User: An arginine on a target helix marks one end of this site, with an aromatic loop at the other. The target is CobU, a cobalamin biosynthesis protein from Anoxybacillus, and the binder is a 66-residue minibinder.

Target sequence: MHFVSGGAFQGKRKWVNAHYSFTHTPYSWYCAYENMFPLPHDETASVVVLEGIEHWIREYFFPYTDDEKEAIMSYIYAWERWEKEKKRTVIWIGCDISQGIVPIDSHERAWRDAVGWTYQQLARICSRVDYIWCGMNEQIK

Starting binder: SPENEKIIEELKAGKDDLFVAIAVLIHQVRQNGSLSEEEKQEVVDLLARFRKEAGKDFDAAMKLLQ

Predicted structure:
């Protein structure tokens, strides 16, 4: 799998589109602000973009205890398994929300911590990791 | 043994599928307009407890096969 991270408005979506050149490849693009997190067994495309995992974590995995974190990992592993079954590609796009001040609200801090922990797991599991800054990538893995 | 390794991989996949299904159910309960917030929380707590206990049983089964 490929994990693409970076701050808000850094051009992550544009970079992914340019890098993969989806013009001739059947693909599905799920945005967390428009879609519930999709399930791998329902997917018929060979390339899947999962944009906004930090928002799915916020909405579906509250209150972010170890039990919910295990469920987040189960979701990531289900997509990894789907990718490995055939010639398929899974691309995760996550907003780097660790930049800036630490939130005062305890729920916002717990969410920020869960997202940071999840991004560490994605970076470990994915075969490629890119960080996007000002429309440019740095390939970390 | 190779047979046990295959069974362990199937148990991992089954546990993952269950955990994802419970996440979907929890979301559906939270979106249910016919439930009070208290009723929602009670059902969510039951689903979370079921997931936790089922996870322990999956892990125990896999450990015995290793």
């Amino acid at each position: 799998m490929h994990f693409v991270s970076g701050g808000a408005f850094q051009g992550k979506r544009k970079w992914v589109n340019a890098h993969y050149s989806f013009t001739h490849t059947p693909y599905s693009w799920y945005c967390a602000y428009e879609n519930m997190f999709p399930l791998p067994h329902d997917e018929t495309a060979s390339v899947v973009v999962l944009e906004g995992i930090e928002h799915w974590i916020r909405e579906y995995f509250f209150p972010y205890t170890d039990d919910e974190k295990e469920a987040i990992m189960s979701y990531i592993y289900a997509w990894e398994r789907w990718e490995k079954e055939k010639k398929r590609t899974v691309i995760w796009i996550g907003c780097d929300i660790s930049q800036g001040i630490v939130p005062i609200d305890s729920h916002e801090r717990a969410w920020r911590d869960a997202v940071g922990w999840t991004y560490q797991q994605l970076a470990r599991i994915c075969s490629r990791v890119d960080y996007i800054w000002c429309g440019m990538n740095e390939q970390i893995k | 043994s190779p047979e046990n390794e295959k069974i362990i991989e199937e148990l991992k996949a089954g546990k993952d599928d269950l955990f994802v299904a419970i996440a979907v159910l929890i979301h559906q309960v939270r979106q249910n307009g016919s439930l009070s917030e208290e009723e929602k929380q009670e059902v969510v707590d039951l689903l979370a407890r079921f997931r936790k206990e089922a996870g322990k049983d999956f892990d125990a089964a896999m450990k015995l096969l290793q």

What is the evidence based on?

Advisor: Structures and outcomes alike are computed, with no laboratory measurement behind them. Each trial mutates the binder and compares it with the parent, the best design so far.

User: The first trial is K15A, V24I and R30Y. K15 forms a salt bridge with target E70, V24 rests on target M36 and F37, and R30 lies against target F62, hydrogen bonding to its backbone. Would these mutations strengthen the grip?

Advisor: No, the predicted grip is far weaker, and no reliable pose emerges. Losing the charge pair or the backbone bond could contribute, but the mutations cannot be judged separately.

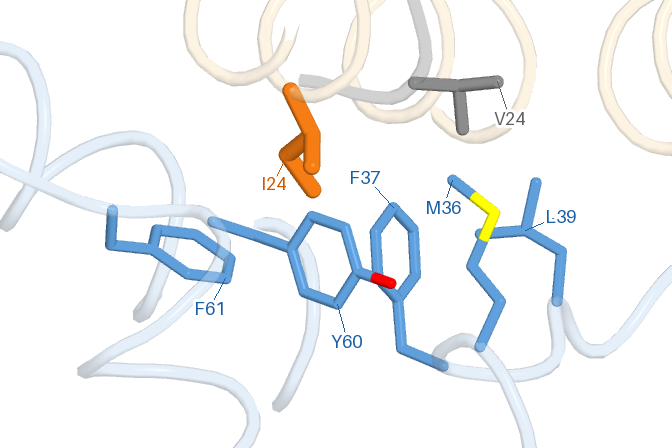
V24I beside target M36, F37 and F61, with the old side chain gray, the new one orange and target residues blue. Throughout, dashed lines are the polar contacts of just the one model drawn; the text goes by what most predictions agree on, which may be fewer bonds.

User: K12 only grazes the target's arginine, R81. Claim: K12N binds better than the parent. Agree or disagree?

Advisor: Disagree; it is predicted to be about equal, so the parent stays. N12 also just brushes R81, suggesting that this lysine adds little.

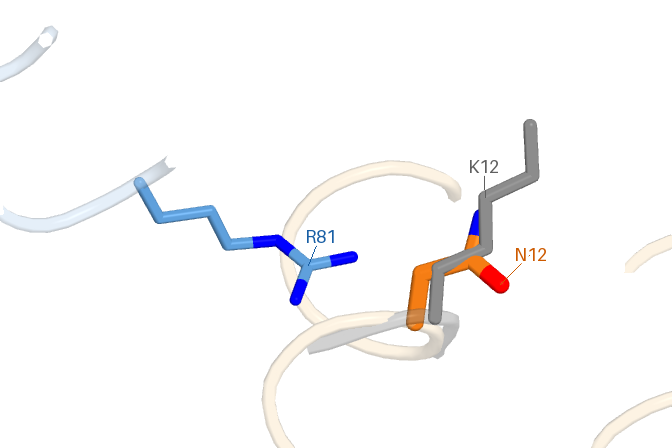
K12N near target R81.

User: Suppose someone swaps in V24M, H27I and R30W. V24 touches target M36 and F37, H27 leans on target Y60, and R30 bonds to target F62. Is that an upgrade?

Advisor: No, a large predicted downgrade, with no dependable placement. These hydrophobic replacements might seem suited to an aromatic patch, but they may fit its shape poorly, and they remove arginine's hydrogen-bonding group.

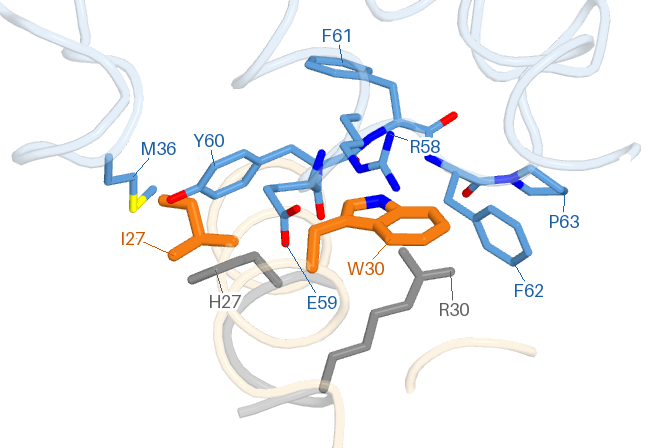
H27I and R30W overlaid on the parent's pose, near target Y60, F61 and F62.

User: K15 pairs with target E70, F19 covers target E70 and A71, and V24 meets target M36 and F37. Would K15F, F19M and V24K tighten the hold?

Advisor: No, the modelled hold is weaker. F15 lies against E70 without a salt bridge, M19 touches target A71 and S74, and K24 keeps M36 but loses F37. Binder R30 also loses its backbone bond. Removing a charge pair and putting a charge on a nonpolar patch are both plausible costs.

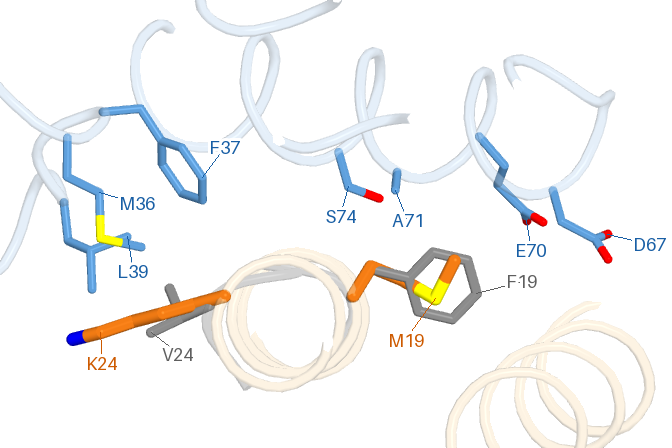
F19M and V24K with target M36, F37, E70, A71 and S74.

User: K52, on the binder's second helix, makes glancing contact with target D67. Claim: K52L is the better binder. Agree?

Advisor: Disagree; it is predicted to bind worse. L52 has no lasting contact with the target. Lysine probably benefits from the nearby acid even when they hardly touch, an attraction leucine cannot offer.

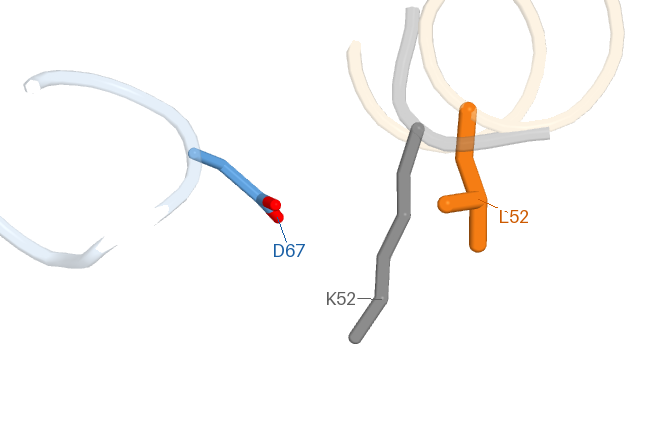
K52L near target D67.

User: Suppose we use K12E, A23L and R30I. K12 skims target R81, A23 sits against target F61, and R30 bonds to target F62. An upgrade?

Advisor: No, a steep downgrade in the prediction, which finds no convincing pose. Leucine may crowd the space beside F61, and isoleucine cannot make arginine's bond, though neither effect is isolated.

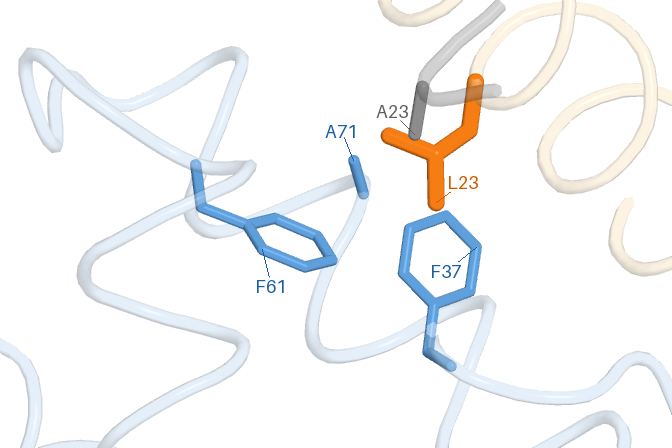
A23L among target F37, F61 and A71.

User: D16 sits against target S74, hydrogen bonds to it and forms a salt bridge with target R81, which K12 grazes. Would K12D with D16E strengthen binding?

Advisor: No, computed binding is much weaker and the pose is uncertain. Glutamate keeps the charge but is one carbon longer, perhaps too long to engage both S74 and R81. K12D could also be responsible.

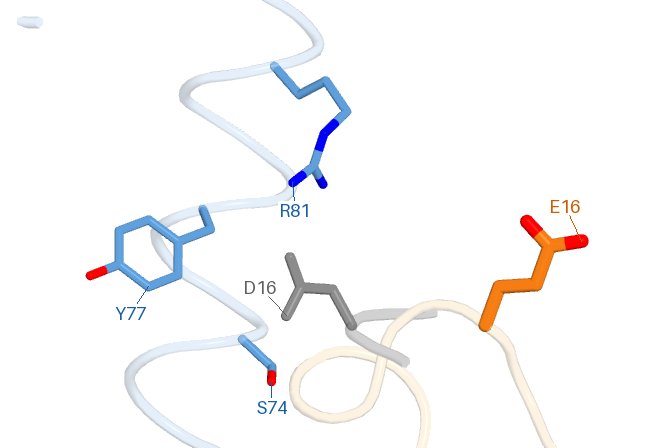
D16E overlaid on the parent's pose, near target S74, Y77 and R81.

User: Take the same pair, K12 at the fringe of target R81 and D16 linking it with target S74. Claim: K12I with D16R beats the parent. Agree?

Advisor: Disagree; predicted binding is far worse, without a settled pose. Arginine at 16 would face R81 with a like charge, a likely problem whatever I12 does.

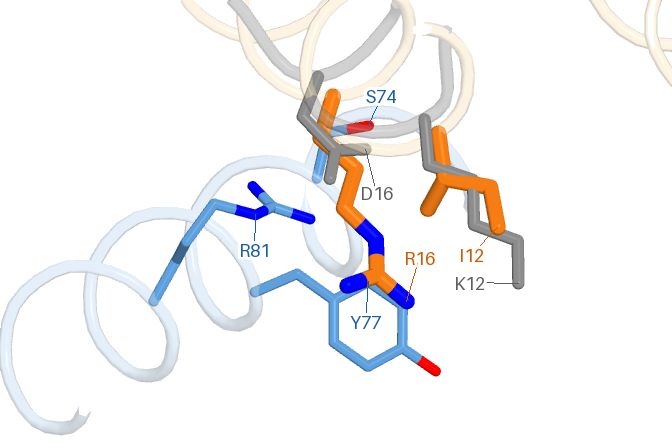
D16R and K12I overlaid on the parent's pose, near target S74, Y77 and R81.

User: Suppose someone makes K12L, A13T and D16S. K12 brushes target R81, A13 rests against it, and D16 bonds to both it and target S74. Is that an upgrade?

Advisor: No, a major predicted downgrade, with no trustworthy arrangement. Serine can hydrogen bond but cannot balance R81's charge. That may matter, although its two neighbours change as well.

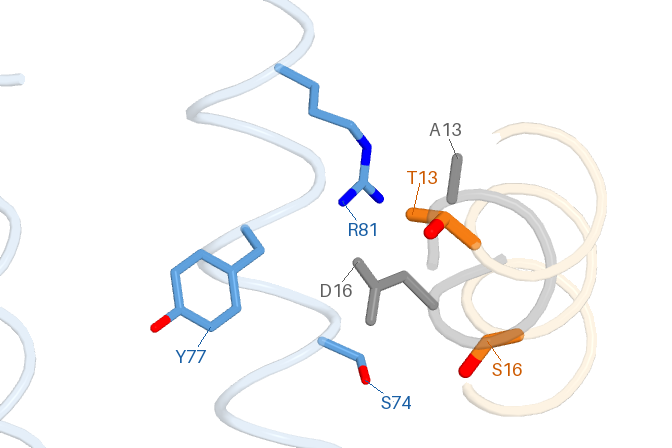
D16S and A13T beside target S74, Y77 and R81.

User: Would K15T alone, replacing the lysine paired with target E70, improve the grip?

Advisor: No, the modelled grip is far weaker and the binder has no clear placement. This mutation isolates position 15. Threonine lacks lysine's charge and reach, so the lost salt bridge is the likely cause, perhaps compounded by threonine's poorer fit in helices.

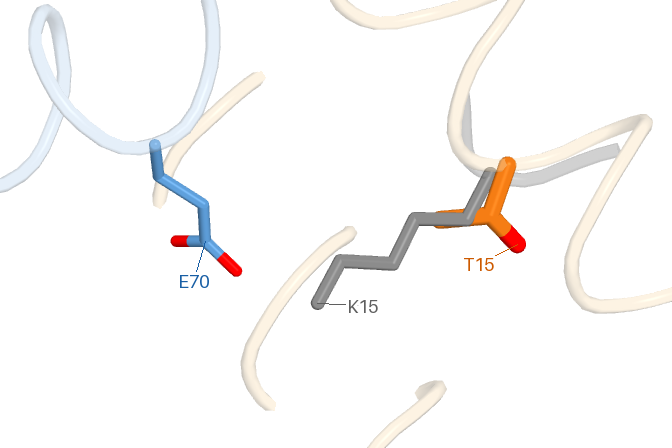
K15T overlaid on the parent's pose, near target E70.

User: A13, on the binder's first helix, rests against target R81. Claim: A13K binds better than the parent. Agree or disagree?

Advisor: Agree, it is predicted to bind better, and A13K joins the parent. K13 still lies against R81, so the contacts don't explain the gain. Its long carbon chain may cover more of the arginine while the two positive tips stay apart.

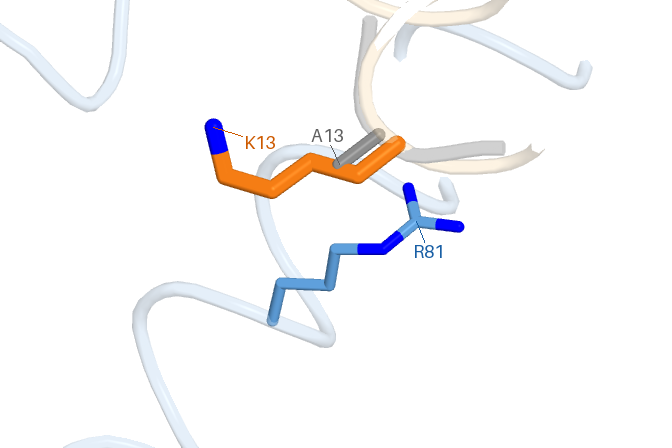
A13K beside target R81.

User: Suppose we add D16L, H27M and R30K. D16 bonds to target S74 and R81, H27 touches target Y60, and R30 bonds to the backbone of target F62. An upgrade?

Advisor: No, a large computed downgrade, lacking a reliable pose. Leucine resembles aspartate in shape but can make neither of its polar interactions. The changes at the aromatic end may add to the loss.

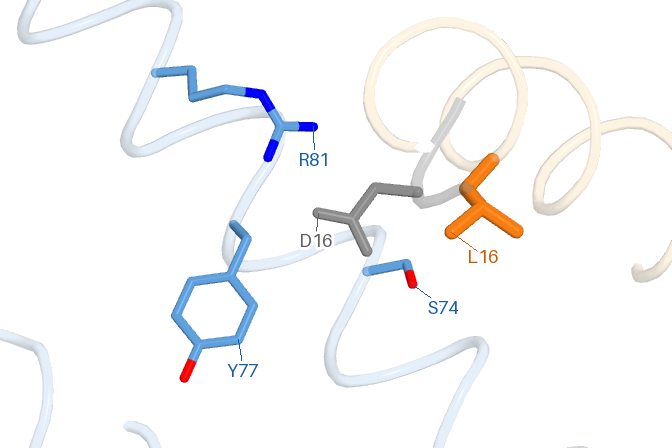
D16L near target S74, Y77 and R81.

User: K12 just reaches target R81, and A23 contacts target F61. Would K12Y with A23W strengthen the hold?

Advisor: No, the predicted hold is much weaker, and no pose is convincing. Tryptophan in alanine's place could push the binder's helix off the target, though Y12 is not ruled out.

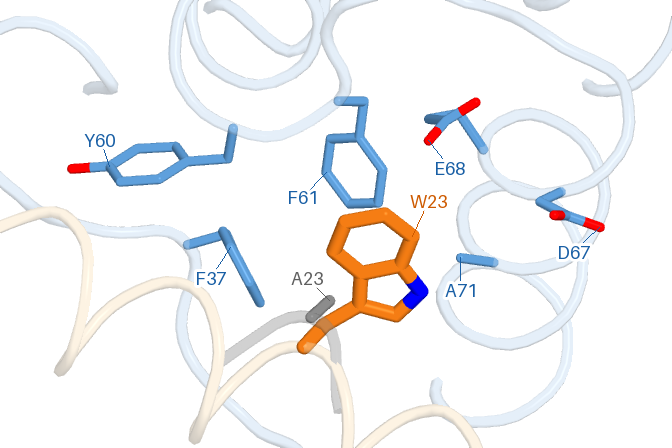
A23W among target F37, Y60, F61 and A71.

User: In this parent, V20 lies on target S74 and Y75, while binder M62, in the second helix, has no persistent target contact. Claim: V20I with M62I binds better. Agree?

Advisor: Agree, predicted binding improves, and both mutations carry forward. I20 keeps S74 and Y75 and also reaches target F37, although binder V24 loses target M36. An extra carbon may fill the gap between the aromatic rings. I62 stays off the interface but could act through the fold, so the credit is unresolved.

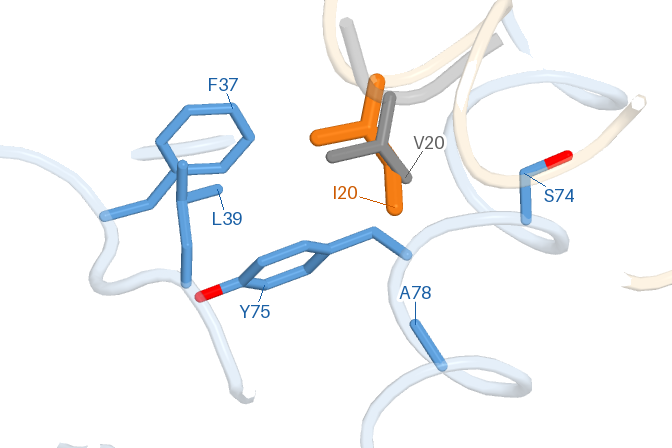
V20I among target F37, S74, Y75 and A78.

User: Suppose someone introduces D16S, F19Y and K52E. D16 holds target S74 and R81, F19 covers target E70 and A71, and K52 now forms a salt bridge with target D67. Is that an upgrade?

Advisor: No, a large predicted downgrade, and the pose shifts. S16 only skims E70, A71 and S74, and E52 has no stable contact. Y19 hydrogen bonds to D67 and lies against it, A71 and target E68. Binder K15 trades E70 for D67, and A23 gains target F37, but K13 leaves R81 and I20 leaves S74. The new contacts apparently cannot make up for the lost charge pairs.

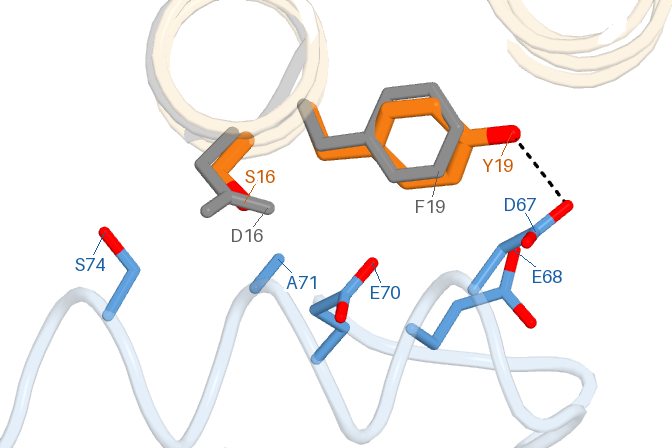
F19Y and D16S near target D67, E68, E70, A71 and S74, with the old binder laid onto the new pose.

User: D16 bridges target S74 and R81, V24 touches target F37, and R51 lies against target D67 while pairing with target E68. Would D16S, V24L and R51L strengthen the grip?

Advisor: No, the computed grip is far weaker, with the placement unresolved. Charge pairs on both binder helices are removed together, which probably outweighs any packing that leucine could add.

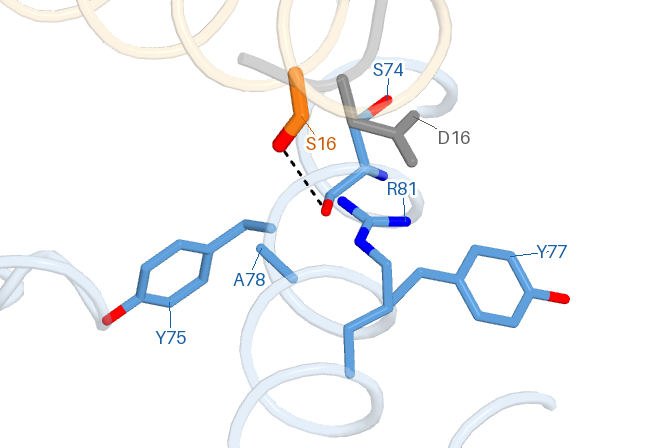
D16S beside target S74, Y77 and R81.

User: V24 rests on target F37, and R51 meets target D67 and E68. Claim: V24F with R51E is the better binder. Agree?

Advisor: Disagree; it is predicted to bind far worse, with no dependable pose. E51 would put an acid beside two target acids, and F24 may be too bulky. Either could account for the result.

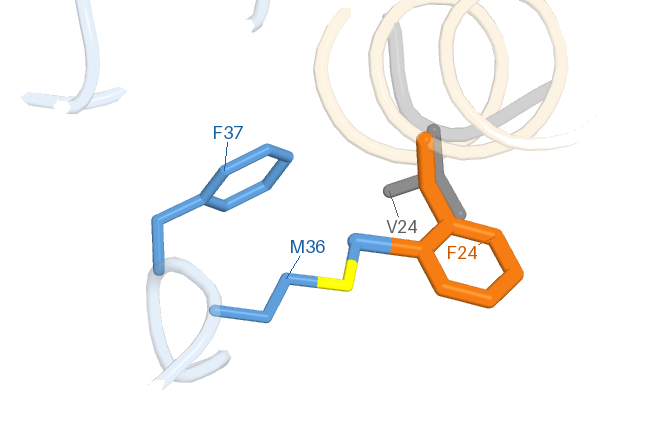
V24F near target M36 and F37.

User: Suppose we make D16K and R30A, replacing the partner of target S74 and R81 and the arginine bonded to target F62. An upgrade?

Advisor: No, a severe predicted downgrade, without a clear pose. Lysine likely repels R81, while alanine gives up the backbone bond, so both ends of the helix may lose their hold.

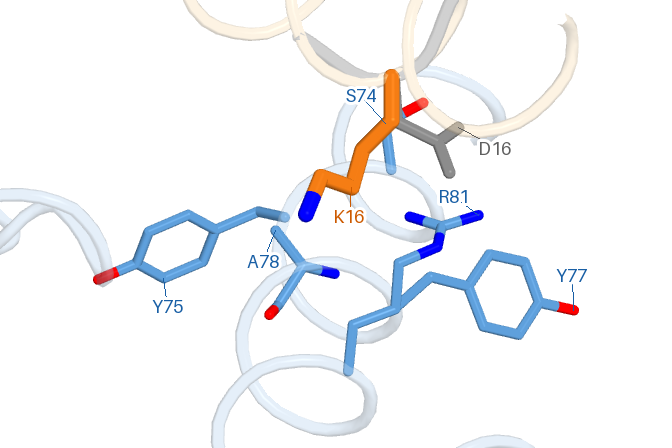
D16K overlaid on the parent's pose, near target S74, Y77 and R81.

User: A23 touches target F61, while binder G14 and F50 have no regular target contact. Would G14A, A23V and F50L strengthen binding?

Advisor: Yes, predicted binding is stronger, and all three carry forward. V23 nestles against target F37, Y60 and F61. Binder V24 regains target M36, while R51 stops resting on target D67. Valine may fill a space too tight for leucine or tryptophan. A14 and L50 remain off the interface but could steady the helices, so no single mutation gets the credit.

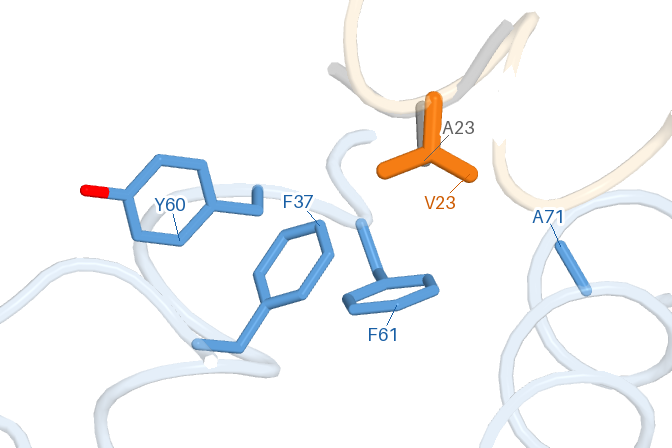
A23V among target F37, Y60, F61 and A71.

User: Which design is best overall?

Advisor: The one carrying A13K, G14A, V20I, A23V, F50L and M62I. Its predicted binding is far better than the starting binder's, and its modelled interface is confident.

Final binder: SPENEKIIEELKKAKDDLFIAIVVLIHQVRQNGSLSEEEKQEVVDLLARLRKEAGKDFDAAIKLLQ

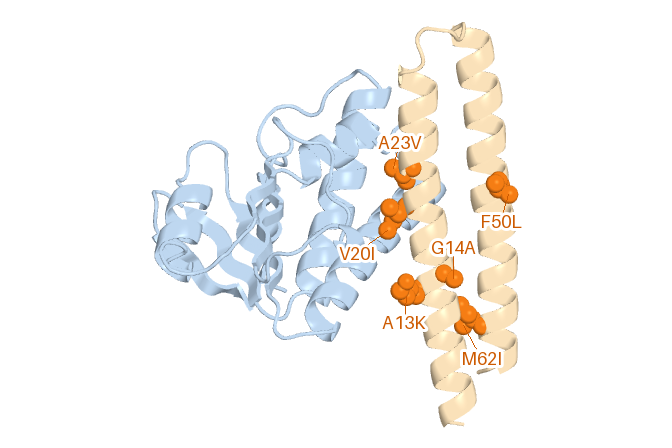
The final complex, with the target pale blue, the binder pale orange and side chains that differ from the start as orange spheres.

User: What does this target want from a binder?

Advisor: The predictions favor a compact hydrophobic face bordered by matched charges. Binder F19 covers target E70, A71 and S74, and I20 meets S74 and Y75. V23 and V24 fit against the target's M36, F37, Y60 and F61 patch, with H27 on Y60. Modest branched side chains appear to suit 20, 23 and 24.

Around that face, they favor positive residues toward the target's acids: binder K15 for E70, R51 for E68 and K52 for D67. Single mutations support both lysines. At target R81 they favor binder D16, which also bonds to target S74, with K13 alongside. Every variant replacing D16 fares far worse, though each carries other mutations.

They argue against reversing or removing those charges, and less firmly against large side chains at 23 and 24. Position 12 tolerates asparagine. Binder R30 is less certain: every variant replacing it does poorly, but it is never changed alone, and its bond to target F62 is absent from the final model.